The target is hydroxypyruvate isomerase from Rhodobacterales.

Target sequence: MRIAANITFLDFGVPLAGRARLAHEAGFDGVECLFPYALSTGEMSRALDEMPLALINTPVDDWEDGARGRAAVPGEMATFAAEMQRALDYAKALGVPRIHVMAGKASGARARDRFEANLRAACLAAPEVTMLIEPINSHDAPGYYLNDFDLAADIVERIGLPNLKLQFDTWHARRIHGDPLAVWQRHARLVGHVQISGFENRGAPRPDTAEEAAFYEAVTASGYEGWLSAEYHDRGEGFGWLSELRDRLGRVTMAEA

Starting binder sequence: DKEIVIAREDNYTFVYSLDKERLEARDKDGNLLAYVYISFKDLWSFSTVTLTDEDGNEYVADL

The predicted pose of the binder on its target:
């Protein structure tokens, strides 16, 4: 497993164009960037300097108006199609293998029909890209359609396309269901990307704690070989957790080699 | 699955048939009311759809 920095949240005290280099110097294997669209693909390619870009989100230009995507929002299909095309063009130019498709604020059967139609369309349009859906807790995103991991898993299974996967954020699993390990055990086979932070406060990961250590052991034991991407705001904690996590993952990886 | 629910209205449902490459309006019992041949890619860029049957009845949805 490789460890990424989410450079949308881990800003290293510099503008976006400088963050990938500092993530590399800190010891991350790659980055994810939710909304890279302020930089051209040429600017981002130079900023990355061969660091992998593991994931981007579909654009949300109206974020400050309270929007959280629109893939599940009735009446927005043509707008979603345009947003998805921007993400695909960006991902193709930079070799980004994963796109998080944001559902938006919506509810009910019309929202589910719209979400499934848009997800099928995106997956069929770009079979080489993994489309990801992420449950987001209702405190952080009031009214978000996709606020339950069991709902998300049902949608992934019902669509049944090989390039539609679950994005597993440990913070959201904690906030929605209580026990991230129990949620992982239910849905691990559907997971295409993992985001990590401290379970208690969404600070730095604490792989030295029994609960988080048990989670990382379960992820390794499941055969997940994707990214562990750190998504949190640095509170001056530093990155000492990174070497601790590598040592725990390295014990298992060395046993397989 | 070869069918995608596009929109549910009070008295009819729009369903896209992947293998027939067409958008269908169906009644509550699933009977075909109207249809148009269109690629799913082309449908994906519409904001509204209107299908008209041979009797002039219109079936409309916002997408």
């Amino acid at each position: 497993m490789r460890i990424a920095a989410n450079i949308t949240f881990l800003d290293f005290g510099v503008p976006l164009a400088g963050r990938a280099r500092l993530a590399h110097e800190a010891g991350f294997d790659g980055v994810e960037c939710l909304f890279p669209y302020a930089l051209s693909t040429g600017e981002m390619s130079r900023a990355l300097d061969e660091m992998p870009l593991a994931l981007i989100n579909t654009p949300v230009d109206d974020w400050e108006d309270g929007a959280r995507g629109r893939a599940a929002v009735p009446g927005e299909m043509a707008t979603f199609a345009a947003e998805m095309q921007r993400a695909l063009d960006y991902a193709k130019a930079l070799g980004v293998p994963r796109i998080h498709v944001m559902a938006g604020k919506a509810s009910g059967a019309r929202a589910r029909d719209r979400f499934e139609a848009n997800l099928r369309a995106a997956c069929l349009a770009a079979p080489e890209v993994t489309m990801l859906i992420e449950p987001i807790n209702s405190h952080d995103a009031p009214g978000y359609y996709l606020n339950d991991f069991d709902l998300a898993a049902d949608i992934v299974e019902r669509i049944g396309l090989p390039n539609l996967k679950l994005q597993f954020d440990t913070w959201h699993a904690r906030r929605i269901h209580g026990d991230p390990l129990a949620v992982w055990q239910r849905h691990a086979r559907l997971v295409g990307h993992v985001q990590i932070s401290g379970f208690e406060n969404r600070g730095a990961p604490r792989p030295d704690t029994a609960e988080e250590a048990a989670f990382y052991e379960a992820v390794t034991a499941s055969g997940y070989e994707g990214w562990l991407s750190a998504e949190y705001h640095d509170r001056g904690e530093g990155f000492g957790w990174l070497s601790e996590l590598r040592d725990r993952l390295g014990r298992v990886t060395m046993a397989e080699a | 699955d070869k069918e995608i629910v596009i929109a549910r209205e009070d008295n009819y449902t729009f369903v896209y048939s992947l293998d027939k490459e067409r958008l269908e309006a169906r009644d509550k019992d699933g009977n075909l009311l109207a249809y148009v041949y269109i690629s799913f890619k082309d449908l994906w860029s519409f904001s509204t759809v209107t299908l008209t049957d041979e009797d002039g009845n219109e079936y409309v949805a916002d997408l």

Every structure and every effect on binding described here is a computed prediction, not a measurement.

## Mutant 1: L63F

Q: What happens when the binder's last residue becomes aromatic, through L63F?

A: The mutant underperforms the starting design in silico. Binder L63 rests against target M77, and its backbone hydrogen-bonds to target G75 and R114. With F63 the model cannot place the binder reliably, so the cause is unclear. The starting design remains the current lead.

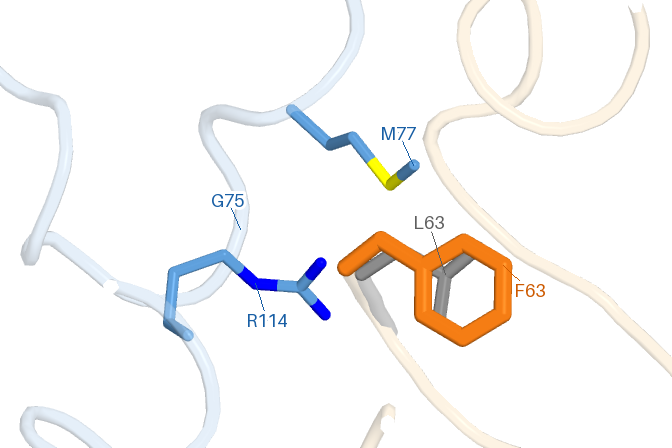
L63F beside target G75, M77 and R114, with the old side chain gray, the new one orange and the target's residues blue. Throughout, dashed lines are the polar contacts of just the one model drawn; a bond that most other predictions lack is treated as absent in the text.

## Mutant 2: V5M, F40Y

Q: How does the binder fare with V5M in its first strand and F40Y in its helix?

A: It is less likely to bind, by the model. In the current lead, V5 leans on target D113 and F40 on target A121. The mutant has no dependable bound structure, and neither substitution can be blamed separately.

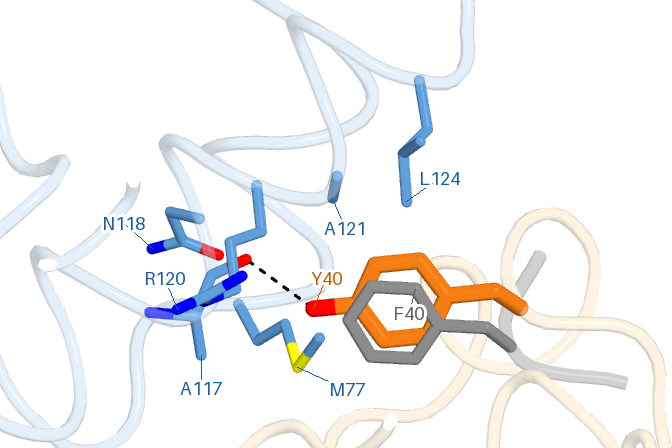
F40Y with target M77, A117, N118, R120, A121 and L124.

## Mutant 3: L43Y

Q: What does a larger side chain in the binder's helix do, as in L43Y?

A: It performs about the same in silico. L43 only grazes target M77, whereas Y43 settles against it, and binder E3 gains a backbone hydrogen bond to target R120. Losses may offset this: binder V5 leaves target D113, and hydrogen bonds disappear from the R8 backbone to target R110 and from W44 to target N118. L43Y is not kept.

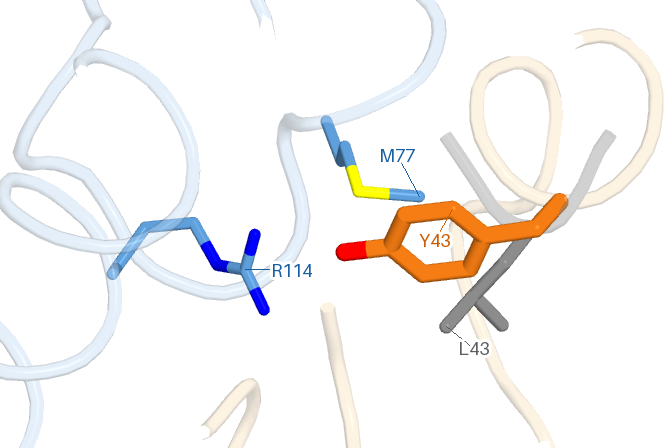
L43Y next to target M77 and R114.

## Mutant 4: I4V, V5Q, F40Q, W44Y

Q: Suppose the binder's first strand takes I4V and V5Q, and its helix F40Q and W44Y. What follows?

A: The set is predicted to destabilize the complex. In the current lead, I4 lies against target A117 and R120. W44 nestles among target M77, F80, A81, M84, A121 and A122 and hydrogen-bonds to N118. Reduced hydrophobic surface may matter, but the mutant's placement is too uncertain to tell.

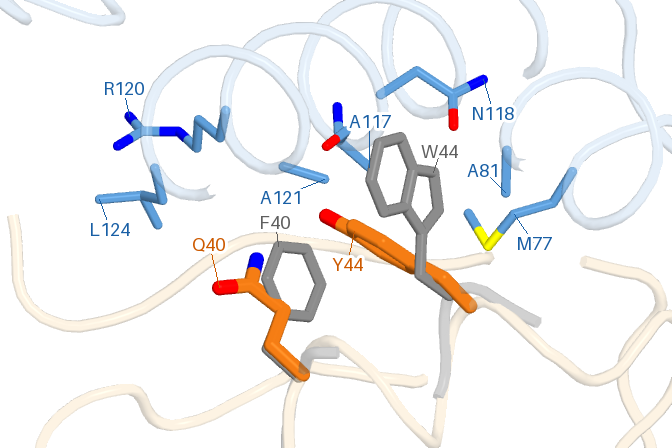
W44Y and F40Q laid onto the earlier design's pose, near target M77, A81, N118 and A121.

## Mutant 5: F40L

Q: What if the binder trades a ring for an aliphatic side chain, with F40L alone?

A: This mutant outperforms the starting design in silico by a wide margin and becomes the current lead. L40 sits against target A121, just as F40 does. Target R110 actually loses its hydrogen bond to the binder's R8 backbone and its salt bridge to binder E9. Leucine may fit this helical surface more comfortably, but the contacts do not explain the gain.

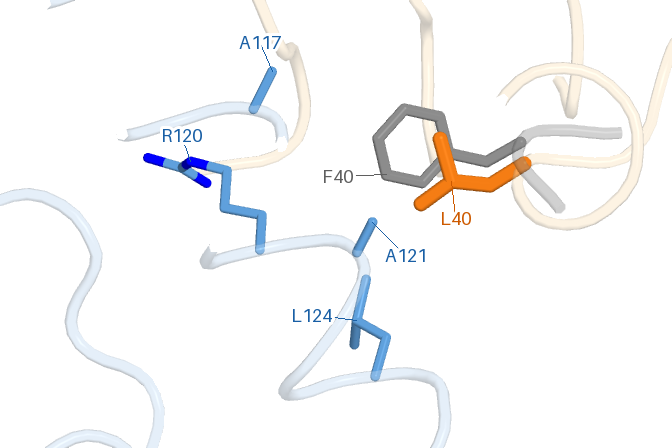
F40L among target A117, R120, A121 and L124.

## Mutant 6: I4K, V5M, L43I, L63F

Q: With L40 in place, how does the binder respond to I4K, V5M, L43I and L63F?

A: By the model, it becomes far less likely to bind. The substitutions alter residues facing target A117, R120, D113 and M77, and no trustworthy complex emerges. Lysine near target R120 could be repelled, though nothing isolates that effect.

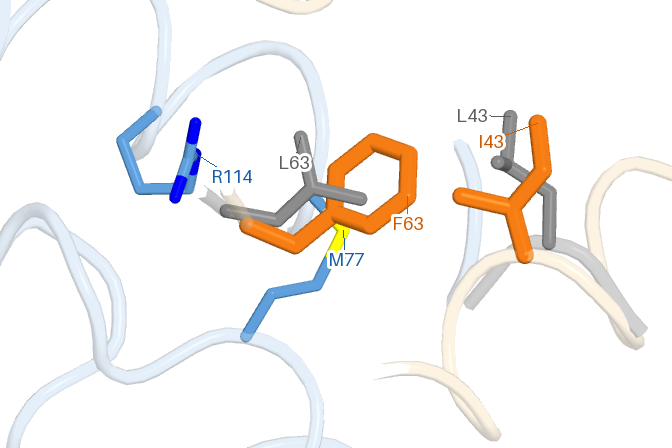
L63F and L43I superimposed on the earlier design's pose, with target M77 and R114.

## Mutant 7: E3K, I6M, R8Q, D62N

Q: Where do E3K, I6M and R8Q in the first strand, plus D62N in the sixth, leave the binder?

A: It underperforms in silico. M6 adds packing against target M77 and A117, but Q8 gives up the salt bridge to target D113. K3 and N62 lose faint contacts with target R120 and R114, respectively. Binder I4 also shifts from target R120 toward D113 and E116, while binder L18 reaches R120. The missing salt bridge is one plausible cause among several.

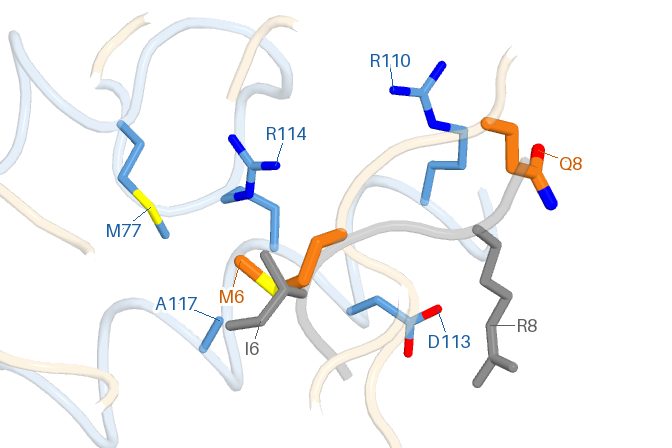
I6M and R8Q with target M77, R110, D113, R114 and A117.

## Mutant 8: L63F

Q: How does L63F behave by itself in the binder carrying L40?

A: It is predicted to destabilize the complex greatly. In the current lead, L63 touches target M77 and makes backbone hydrogen bonds to G75, M77 and R114. The mutant cannot be positioned with confidence, leaving no new contacts to compare.

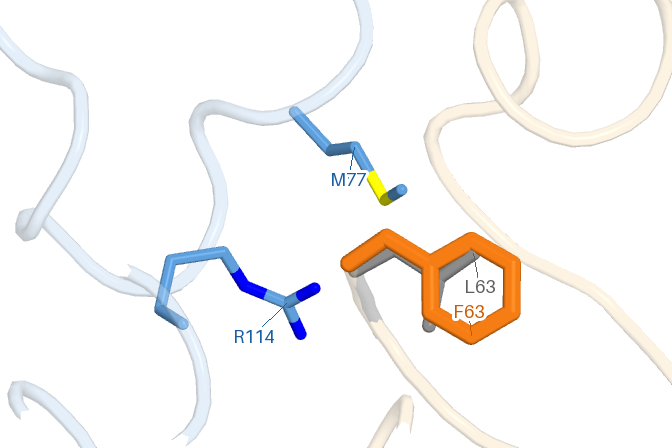
L63F alongside target M77 and R114.

## Mutant 9: F46M

Q: What comes of F46M, in the loop after the binder's helix?

A: The mutant is more likely to bind, by the model, so M46 joins L40 in the current lead. Old and new side chains alike only brush target M77 and A78. Flexible methionine may be easier to accommodate at this edge, although the contacts show no reason for the difference.

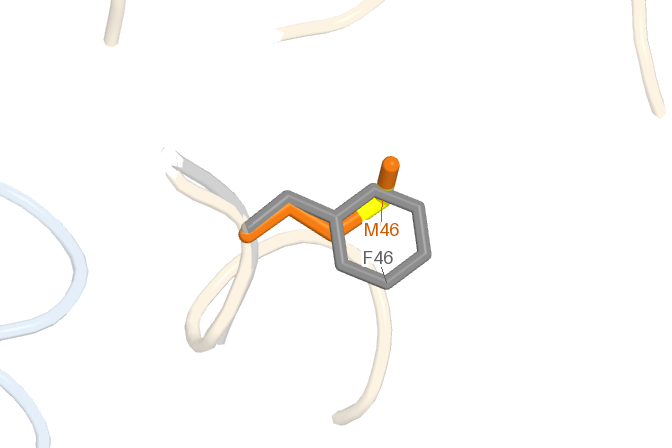
F46M, with no target residue close enough to be drawn.

## Mutant 10: R8Y

Q: How does R8Y, in the binder's first strand, affect the complex?

A: A large destabilization is predicted. R8 forms a salt bridge with target D113; Y8 still lies against that aspartate but offers a neutral hydrogen bond instead. As this is the only substitution, it suggests that D113 favors a positively charged partner.

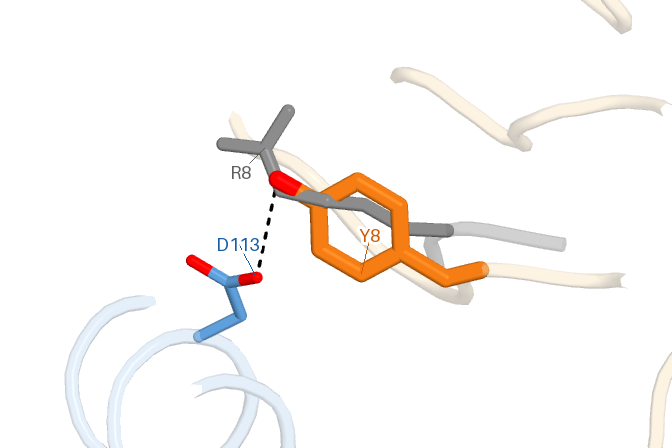
R8Y facing target D113.

## Mutant 11: A7D, L18E

Q: What about adding negative charge to the binder, with A7D in the first strand and L18E in a loop?

A: The pair underperforms heavily in silico. D7 gains a salt bridge to target R110, E18 gains one to target R120, and binder D62 adds a backbone hydrogen bond to target R114. However, the hydrophobic contact between L18 and target L124 is gone. The new charge pairs may not repay that loss and the cost of shedding water.

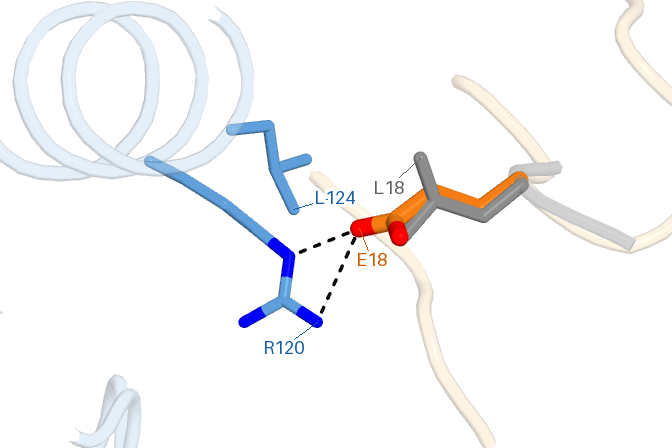
L18E near target R120 and L124.

## Mutant 12: E3A, I6F, L18F, L40V

Q: How does a binder with the nonpolar substitutions E3A, I6F, L18F and L40V compare?

A: Binding is much less likely, by the model. The current lead has the I6 backbone hydrogen-bonded to target R114, L18 against target L124 and L40 against target A121. The mutant finds no credible bound arrangement. Side-chain shape may be at fault, but the individual effects cannot be separated.

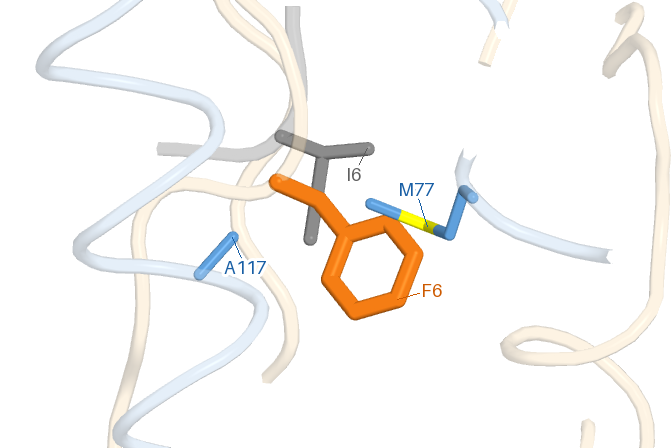
I6F beside target M77 and A117.

## Mutant 13: L63F

Q: Now that the binder has both L40 and M46, what does L63F do?

A: It underperforms the current lead in silico. This time the complex is well defined: like L63, F63 rests on target M77 and makes backbone hydrogen bonds to G75, E76, M77 and R114. These unchanged contacts leave the decline unexplained.

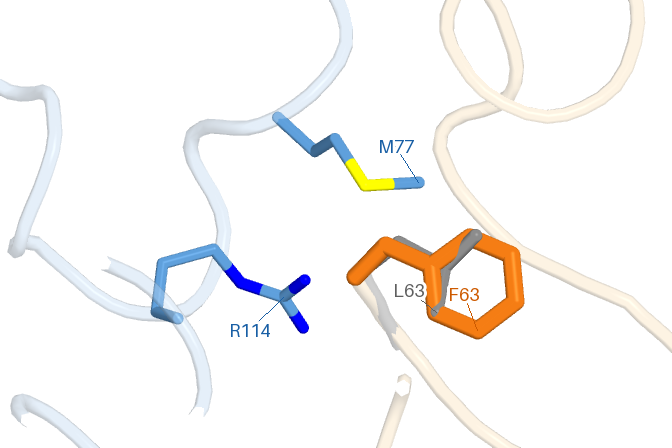
L63F with target M77 and R114.

## Mutant 14: D1N, I6M

Q: What is the effect of D1N at the binder's N terminus, together with I6M?

A: They are predicted to stabilize the complex, and both enter the current lead. D1 hardly reaches target R120, whereas N1 makes a backbone hydrogen bond to it. M6 keeps the backbone hydrogen bond to target R114 and extends its longer nonpolar side chain to target M77. Either gain, or both, could be responsible.

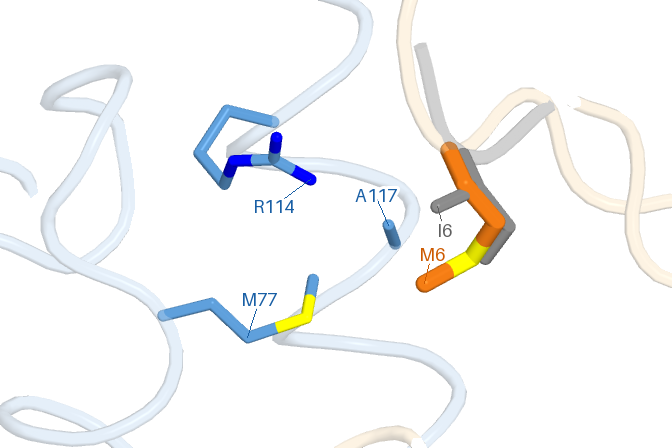
I6M among target M77, R114 and A117.

## Mutant 15: I4V, W44Y

Q: What if the binder's side chains shrink through I4V and W44Y?

A: The mutant greatly underperforms in silico. V4 still meets target A117 and R120, though binder E3 loses its backbone hydrogen bond to R120. Y44 hydrogen-bonds to target A117 and N118 but, unlike W44, misses target F80, M84 and A122. A poorly filled hydrophobic pocket is the likeliest explanation, although W44Y is not tested alone.

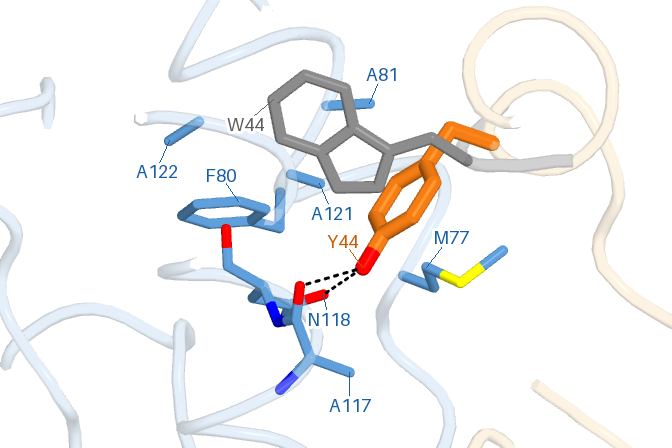
W44Y surrounded by target M77, F80, A81, A117, N118, A121 and A122.

## Mutant 16: L40I

Q: Does moving a side-chain branch in the binder's helix, with L40I, make a difference?

A: It makes binding less likely, by the model. L40 sits snugly against target A121, while I40 only skims it. Isoleucine branches closer to the backbone, so shape seems to matter here as well as hydrophobicity.

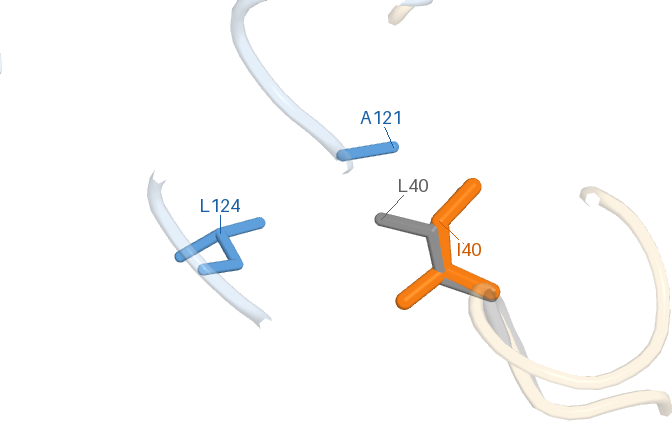
L40I opposite target A121 and L124.

## Mutant 17: K2Q, R8Y, L40I, D62E

Q: What results when the binder combines K2Q, R8Y, L40I and D62E?

A: The combination is predicted to destabilize the complex severely. Y8 leans on target R110 but replaces the salt bridge to target D113 with a hydrogen bond. Q2 and E62 make no lasting target contact, and binder E3 loses its backbone hydrogen bond to target R120. I40 does stay against target A121 here. The result is consistent with the separate penalties for R8Y and L40I.

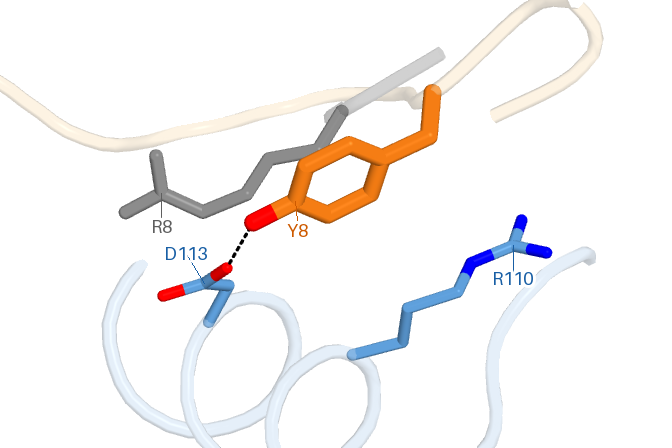
R8Y near target R110 and D113.

## Mutant 18: K2L, E9D, S45K, L63F

Q: How does the binder do with K2L, E9D and L63F in its loops and S45K in its helix?

A: It outperforms the current lead in silico, and all four substitutions are kept. L2, like K2, only grazes target R120, and position 9 still has no stable target contact. K45 lightly touches target A81 as well as A78, and F63 preserves the contacts of L63. This does not explain the gain, and no single substitution earns the credit, particularly as L63F underperforms whenever tested alone.

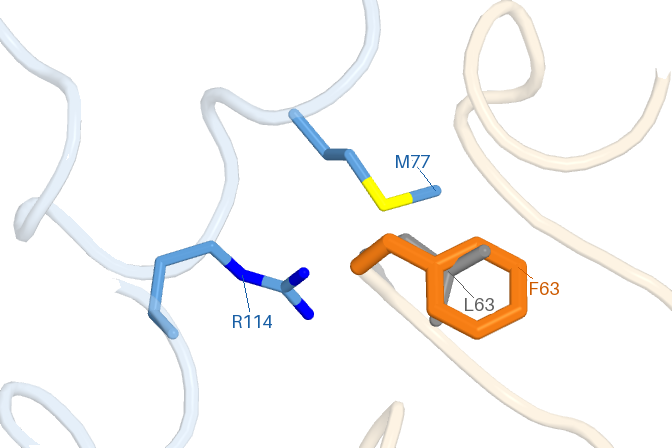
L63F next to target M77 and R114.

## The best design

Mutant 18 is the best design overall, carrying D1N, K2L, I6M, E9D, F40L, S45K, F46M and L63F. It far outperforms the starting binder in silico, and its interface is predicted with confidence.

Final binder sequence: NLEIVMARDDNYTFVYSLDKERLEARDKDGNLLAYVYISLKDLWKMSTVTLTDEDGNEYVADF

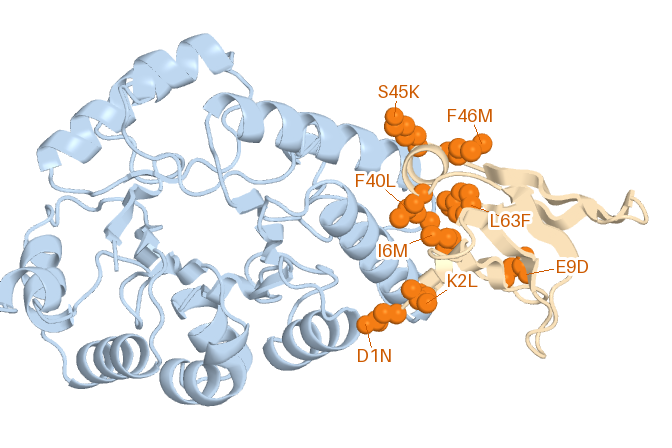
The whole final complex, with the target pale blue, the binder pale orange and side chains that differ from the start as orange spheres.

## What this target wants from a binder

The predictions favor a closely fitted hydrophobic patch against the target's helices. At its center, binder W44 supplies a large ring for target M77, F80, A81, M84, A121 and A122, plus a hydrogen bond to N118. Against target A121, binder position 40 does better with leucine than with phenylalanine or isoleucine. Binder L18 and I4 extend the patch to target L124, A117 and R120. Methionine is favored over phenylalanine at binder position 46, and at position 6 it reaches target M77, though that benefit is never isolated.

Around the patch, the predictions favor arginine at binder position 8, paired with target D113. The best design also has backbone hydrogen bonds from binder positions 1 and 3 to target R120, from 6 and 63 to target R114, and from 63 to target G75 and M77.

The model argues against neutral replacements for binder R8 and, less directly, against a smaller ring at position 44 or acidic residues at 7 and 18. At position 63, leucine wins every one-to-one comparison, and phenylalanine appears in an improved design only with other substitutions. Extra salt bridges or hydrogen bonds do not ensure better predicted binding, especially when hydrophobic packing is given up for them.